Designing a minibinder against dihydroneopterin aldolase

A binder at this site on dihydroneopterin aldolase, from the TACK group of archaea, faces mixed chemistry: nonpolar side chains, exposed loop backbone and charges of both signs. Covering such a surface displaces water, which favors nonpolar contact but costs polar groups their partners.

Target sequence: MREDPARRFFAQDLSDRERAAFEAGIALATLYHQFIGAPLPSTRRGVRALERAMEEAVKQQPYREHVEVHIERGGRRGRRGPYGYGSLTGEALRARVVVRYGRARVYAALRYVPELKFPLMYVERVEEC

Starting 74-residue minibinder: MSEYEKKAEELIKLAKEAVKNGAKKIRIHKRGSLVAEFFESDDEEERQDNLAAAIALLKHFGRKGEPIDLEIEQ

A model of the two together, with the target as the first chain:
Amino acid sequence: MREDPARRFFAQDLSDRERAAFEAGIALATLYHQFIGAPLPSTRRGVRALERAMEEAVKQQPYREHVEVHIERGGRRGRRGPYGYGSLTGEALRARVVVRYGRARVYAALRYVPELKFPLMYVERVEEC
Amino acid sequence: MSEYEKKAEELIKLAKEAVKNGAKKIRIHKRGSLVAEFFESDDEEERQDNLAAAIALLKHFGRKGEPIDLEIEQ
């Protein structure tokens, strides 16, 4: 099978569900740490362009069936950077990824959870397929 | 200015020229991996929105001290 030359480095009994969840975690963590702190464009259209550019790049990685990125322009004056633009914060970045590995599909999300005061990365759902 | 920031400024100049010359696609790579991809548009406002986002990312990665490259499709 197949087209996973890295498989032999993983635990022999690692399930497709476990692998898909691992890959989803990598995807969200990479996206978060790669882009947090980036200066945001000053317009909604510019922010939308940024969202799509990130989605397109992440989708080209293996096992990633779907990627959504949403940057919220929340109610704070997050535009307080020295240049009048806000920076991408953990409160503003939302993402959702769908990863398929073998017979498993994982739905995972990144979002700020106000109750926790934390930008949480978590698995929402795991399916057999 | 660090060498990474100097590189980012060079790439910003290239991105501006590419958009001015009607490039079809602009890709930003970090450490050899694609991190952002922009499709060019017939809409001038959308082209400028894409350029602004590209500049933002190039500055971001330059400030972080990341090795970056720009791939342009005419």
């Amino acid at each position: 099978m197949r087209e996973d030359p890295a498989r032999r480095f993983f635990a022999q009994d690692l399930s497709d569900r476990e692998r898909a969840a691992f890959e989803a975690g990598i995807a969200l963590a990479t996206l978060y740490h790669q882009f947090i702190g980036a200066p945001l464009p000053s317009t909604r259209r510019g922010v939308r362009a940024l969202e799509r550019a990130m989605e397109e790049a992440v989708k080209q990685q293996p096992y990633r069936e779907h990627v959504e990125v949403h940057i919220e322009r929340g109610g704070r004056r997050g535009r307080r950077g020295p240049y009048g633009y806000g920076s991408l914060t953990g409160e503003a970045l939302r993402a959702r990824v769908v990863v398929r590995y073998g017979r498993a599909r994982v739905y995972a999300a990144l979002r700020y959870v106000p109750e926790l005061k934390f930008p949480l990365m978590y698995v929402e759902r795991v399916e057999e397929c | 200015m660090s060498e990474y920031e100097k590189k980012a400024e060079e790439l910003i100049k290239l991105a501006k020229e590419a958009v001015k010359n009607g490039a079809k696609k602009i890709r930003i790579h970090k450490r050899g991996s694609l991190v952002a991809e922009f499709f060019e548009s017939d809409d001038e406002e959308e082209r400028q929105d894409n350029l602004a986002a590209a500049i933002a990312l190039l500055k971001h990665f330059g400030r972080k001290g990341e090795p970056i490259d720009l791939e342009i499709e005419q």

All structures and outcomes here come from computational prediction, with nothing measured in an assay. Each mutant is made from, and compared with, the template, meaning the best design so far.

The first mutant changes K to A at position 30, A to L at 36 and H to E at 60. Binder K30 touches target Q34, binder A36 grazes target A53 and A57, and binder H60 hydrogen-bonds to the backbone of target Q34 and A38. Predicted affinity decreases sharply, and no reliable pose emerges. Losing the histidine's bonds is a plausible cause, though the mutations are not separated.

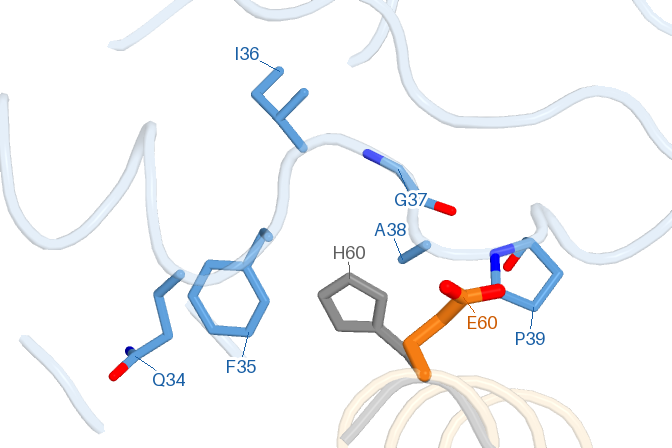
H to E at position 60, overlaid on the template pose near target Q34 and A38, with the old side chain gray, the new orange and the target blue. Only one of the repeated predictions is pictured each time, with dashes for its possible hydrogen bonds; the discussion ignores those that don't recur across predictions.

Next come E to H at position 37, L to Q at 57 and R to Y at 63. Binder E37 shares a backbone hydrogen bond with target A53, binder L57 rests against target F35 and L50, and binder R63 skims target P39. The modelled interaction gets much weaker. The binder cannot be placed confidently, perhaps because polar glutamine suits that nonpolar patch poorly.

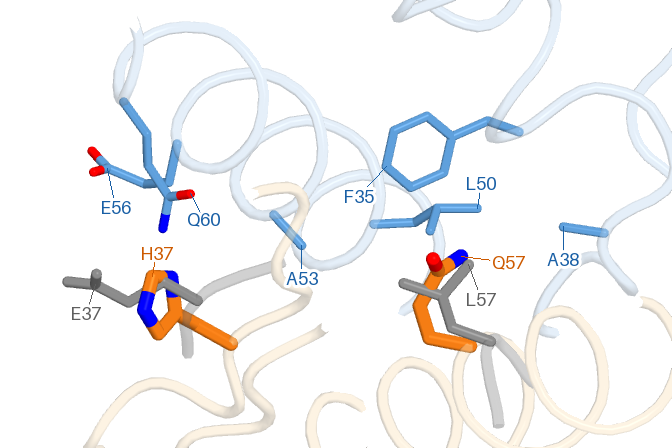
L to Q at position 57 and E to H at 37, with target F35, L50 and E56.

On the binder's second helix, L to F at position 57 accompanies F to K at 61. Both original residues touch target F35. Predicted binding is far weaker, with no dependable pose. Crowding at 57 or charge at 61 could be responsible.

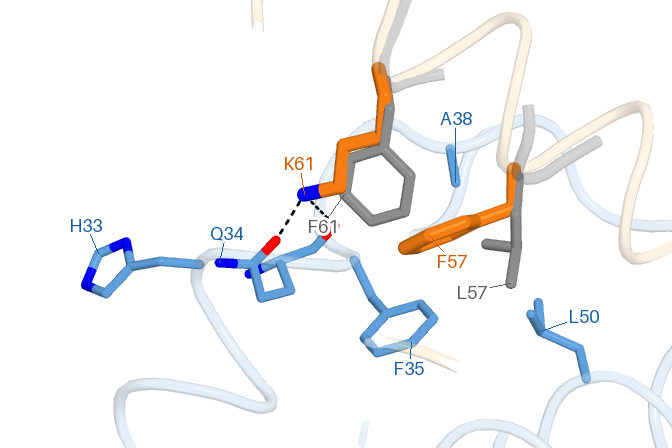
F to K at position 61 and L to F at 57, with target Q34, F35 and L50.

V to T at position 35 and F to L at 61 replace residues that both contact target Q34. This mutant is expected to be a much weaker binder. Its placement is uncertain, but either mutation might reduce nonpolar contact.

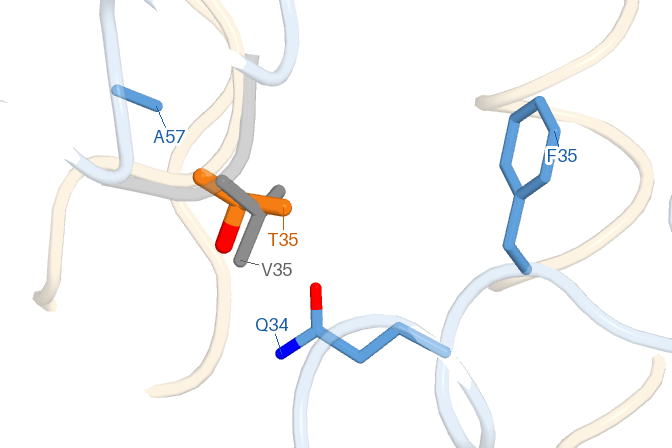
V to T at position 35, with target Q34, F35 and A57.

N to V at position 50 alters a helix residue that just reaches target A49. Predicted affinity increases, and this mutant becomes the template. Valine also only grazes target A49, so the contacts do not explain the gain; a nonpolar group may simply cost less to shield from water.

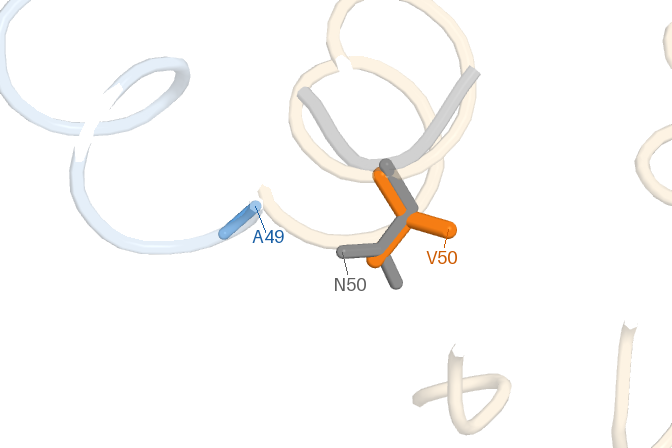
N to V at position 50, beside target A49.

The binder's second strand receives L to V at position 34, A to T at 36 and F to R at 38. The leucine contacts target A57 and Q60, the alanine skims target A53 and A57, and the phenylalanine covers target A53. Predicted affinity is essentially unchanged, and the template stays. Binder V34 retains target A57 and binder T36 meets target A53, but the arginine finds no steady partner and binder E37 loses its backbone bond. Gains and losses may cancel.

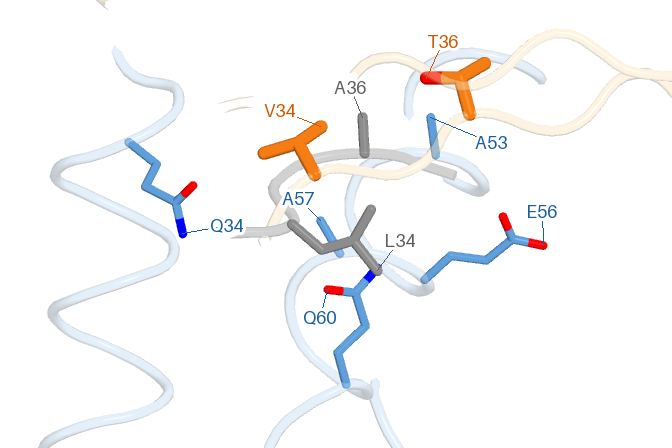
L to V at position 34 and A to T at 36, with target A53, A57 and Q60.

K to Q at position 30 and V to I at 35 change strand residues lying against target Q34. The modelled interface deteriorates markedly. Isoleucine keeps that contact while glutamine nearly loses it, suggesting, without proving, that the lysine matters.

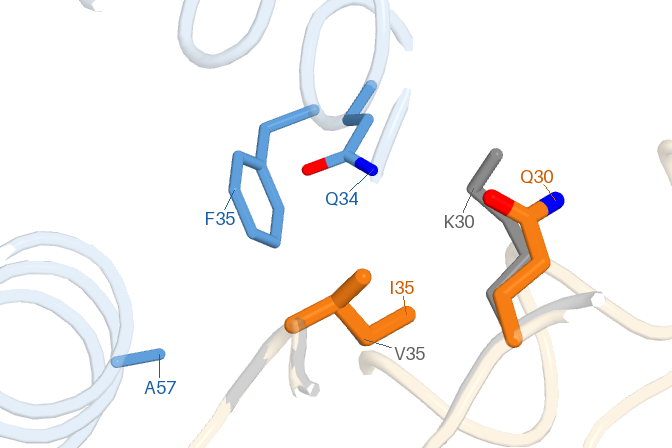
V to I at position 35 and K to Q at 30, with target Q34, F35 and A57.

A to L at position 52 enlarges a helix residue in light contact with target P41. Predicted binding is weaker. Leucine reaches target P39, P41 and Y85, but the binder sits differently, so the added bulk probably disturbs the original fit.

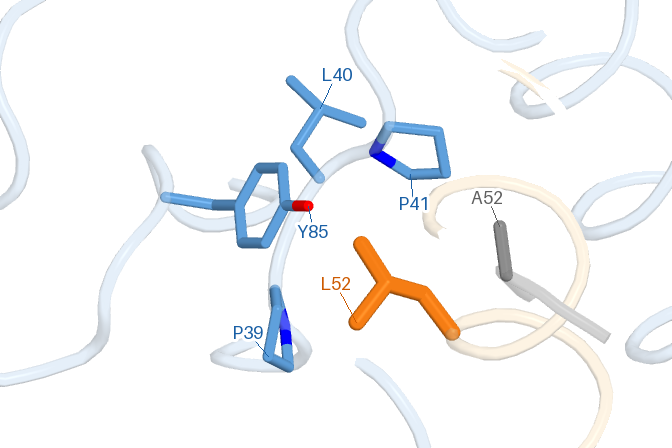
A to L at position 52, with target P39, P41 and Y85.

F to R at position 38, now alone, replaces the ring over target A53. Predicted affinity decreases. Arginine lies along target R52 and A53, while binder L34 leaves target A57 and binder E37 loses its backbone bond. In this setting, neighboring positive charges may unsettle the strand.

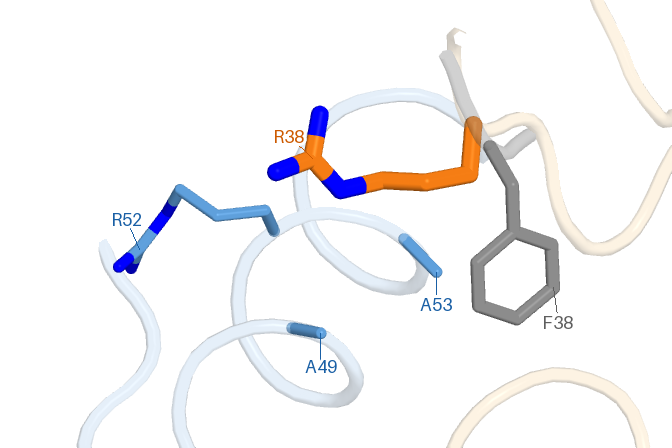
F to R at position 38, with target A49, R52 and A53.

Another mutant combines V to I at position 35, A to S at 53 and R to K at 63. The valine touches target Q34, the alanine nestles against target A49 and L50, and the arginine brushes target P39. The modelled interaction gets far weaker. Serine hydrogen-bonds to the backbone of target G46, but binder H60 loses its bonds to the target backbone and binder F61 leaves target F35. A hydroxyl in this snug nonpolar spot may displace the helix.

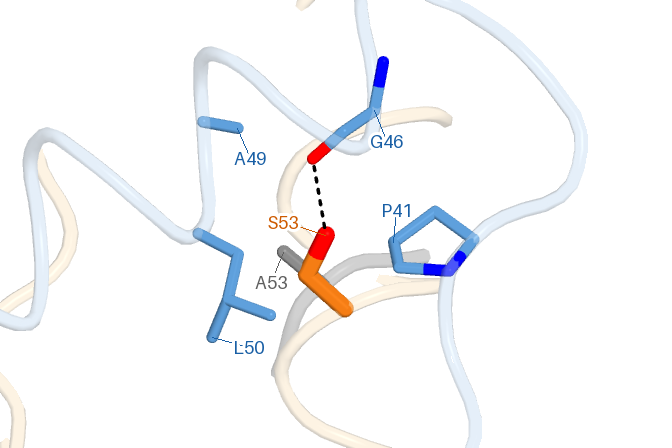
A to S at position 53, with target G46, A49 and L50.

V to D at position 50 revisits the residue bordering target A49. Predicted affinity decreases steeply. Aspartate makes the same marginal contact, and binder E45 gains a salt bridge to target R45, but binder E37 loses its backbone bond and binder F61 leaves target Q34. Stripping water from a charge is costly, which could explain why valine outperforms both aspartate and asparagine.

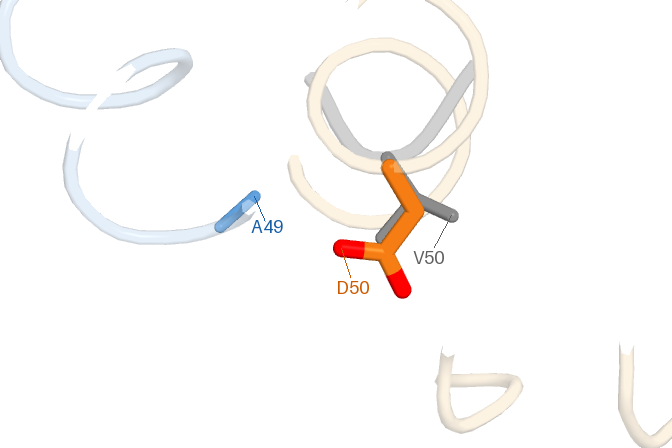
V to D at position 50, beside target A49.

Back on the strand, V to I at position 35 joins E to V at 37 and F to R at 38. Binder V35 touches target Q34 and binder F38 touches target A53; binder E37 bonds to target A53 and Q60 but sits against the like charge of target E56. The modelled interface improves, and all three mutations enter the template. Isoleucine now contacts target F35, A53 and A57, arginine forms a salt bridge with target E56, and binder K30 hydrogen-bonds to target Q34. Removing the glutamate plausibly relieves repulsion and lets the strand resettle, which would explain why the same isoleucine and arginine bring no gain in earlier mutants.

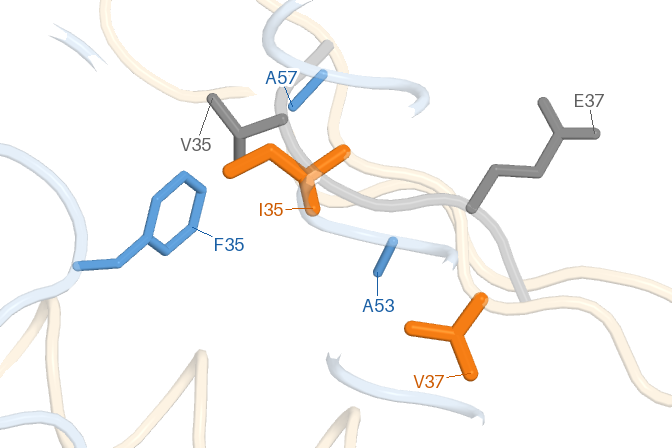
V to I at position 35 and E to V at 37, with the old binder overlaid on the new pose near target F35, A53 and A57.

L to K at position 57 and F to S at 61 replace helix residues that together cover target F35 and L50. Predicted binding is much weaker, and no trustworthy pose results. As with earlier mutations here, losing well-fitted nonpolar contact is the likely reason.

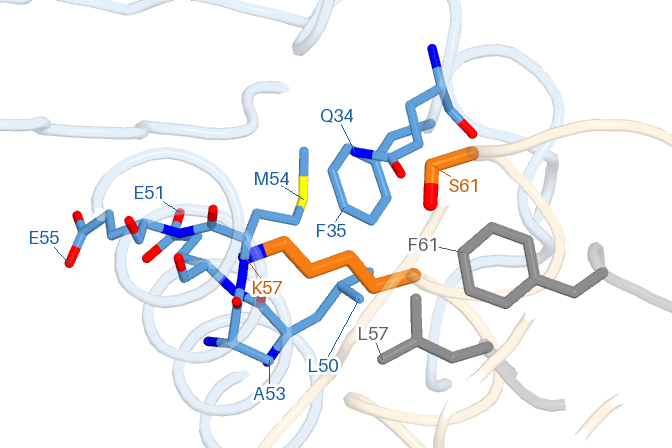
L to K at position 57 and F to S at 61, overlaid on the template pose near target F35 and L50.

The same helix takes A to L at position 56, H to L at 60 and K to Q at 64. The alanine touches target P39, while the histidine bonds to the backbone of target Q34 and A38, and the lysine to that of target H33. The modelled interface deteriorates severely, leaving the pose unresolved. Lost hydrogen bonds and crowding against the loop could both contribute.

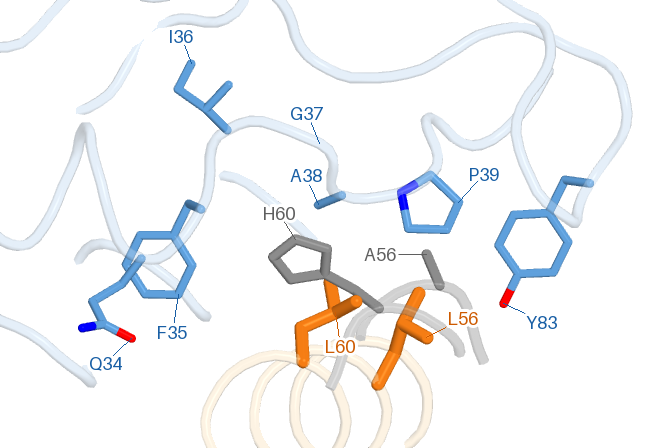
H to L at position 60 and A to L at 56, with target Q34, A38 and P39.

L to N at position 34 is paired with A to Y at 52. The leucine has a backbone hydrogen bond to target Q60, and the alanine now rests on target P41. Predicted affinity decreases greatly. Asparagine only brushes target Q61, tyrosine has no steady partner, and binder I35 leaves target F35. Position 52 may again lack room, although either mutation could be responsible.

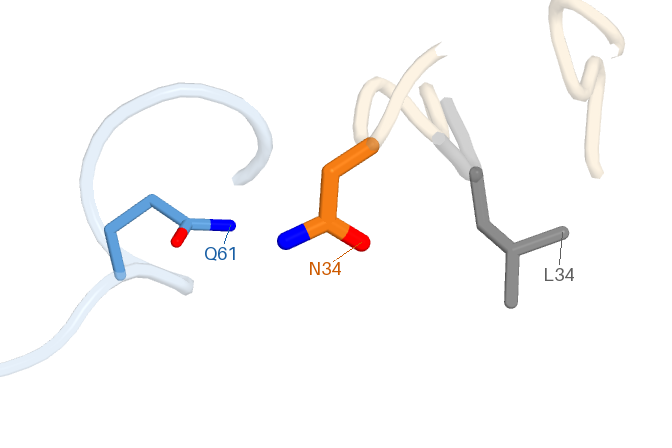
L to N at position 34, with the old binder overlaid on the new pose near target Q61.

L to V at position 34 comes with A to N at 36. The leucine bonds through backbone to target Q60, and the alanine grazes target A53 and E56. This mutant is expected to be a stronger binder, and both mutations are kept. Valine only skims target A57 and Q60, whereas asparagine lies against target E56 and hydrogen-bonds to it. That bond is the likelier source of the gain, though neither mutation is tested alone.

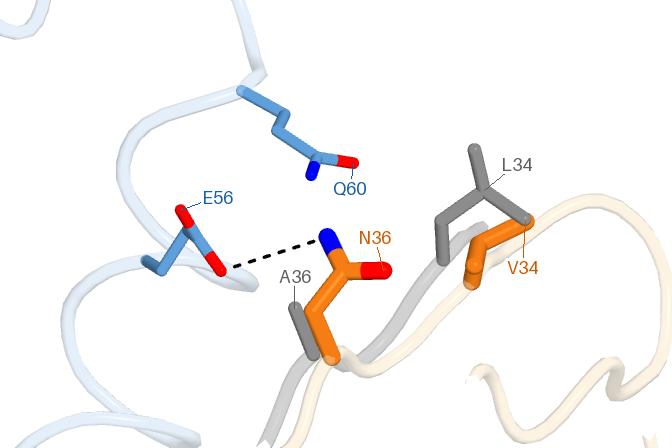
A to N at position 36 and L to V at 34, with target E56 and Q60.

This is the best design overall, carrying binder V34, I35, N36, V37, R38 and V50. Its interface is confidently modelled, and its predicted binding is far stronger than at the start.

Final sequence: MSEYEKKAEELIKLAKEAVKNGAKKIRIHKRGSVINVRFESDDEEERQDVLAAAIALLKHFGRKGEPIDLEIEQ

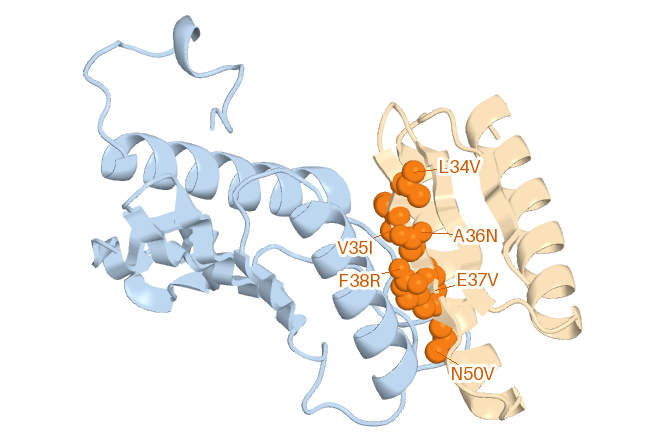
The final complex, with the target pale blue, the binder pale orange and side chains that differ from the start as orange spheres.

The predictions favor a nonpolar center, with binder I35, L57 and F61 around target F35 and binder V50 beside target A49. Small alanines at binder positions 52, 53 and 56 appear to let the helix lie close to target P39, P41, A49 and L50. Polar partners surround this center: binder H60 and K64 bond to target backbone, binder K30 to target Q34, binder E46 and D49 pair with target R45, and binder N36 and R38 engage target E56. Much of the evidence comes from combined mutations, but it argues against bulk at binder position 52, an acid at 37 or 50, polar groups at 53, 57 or 61, and replacing the histidine at 60.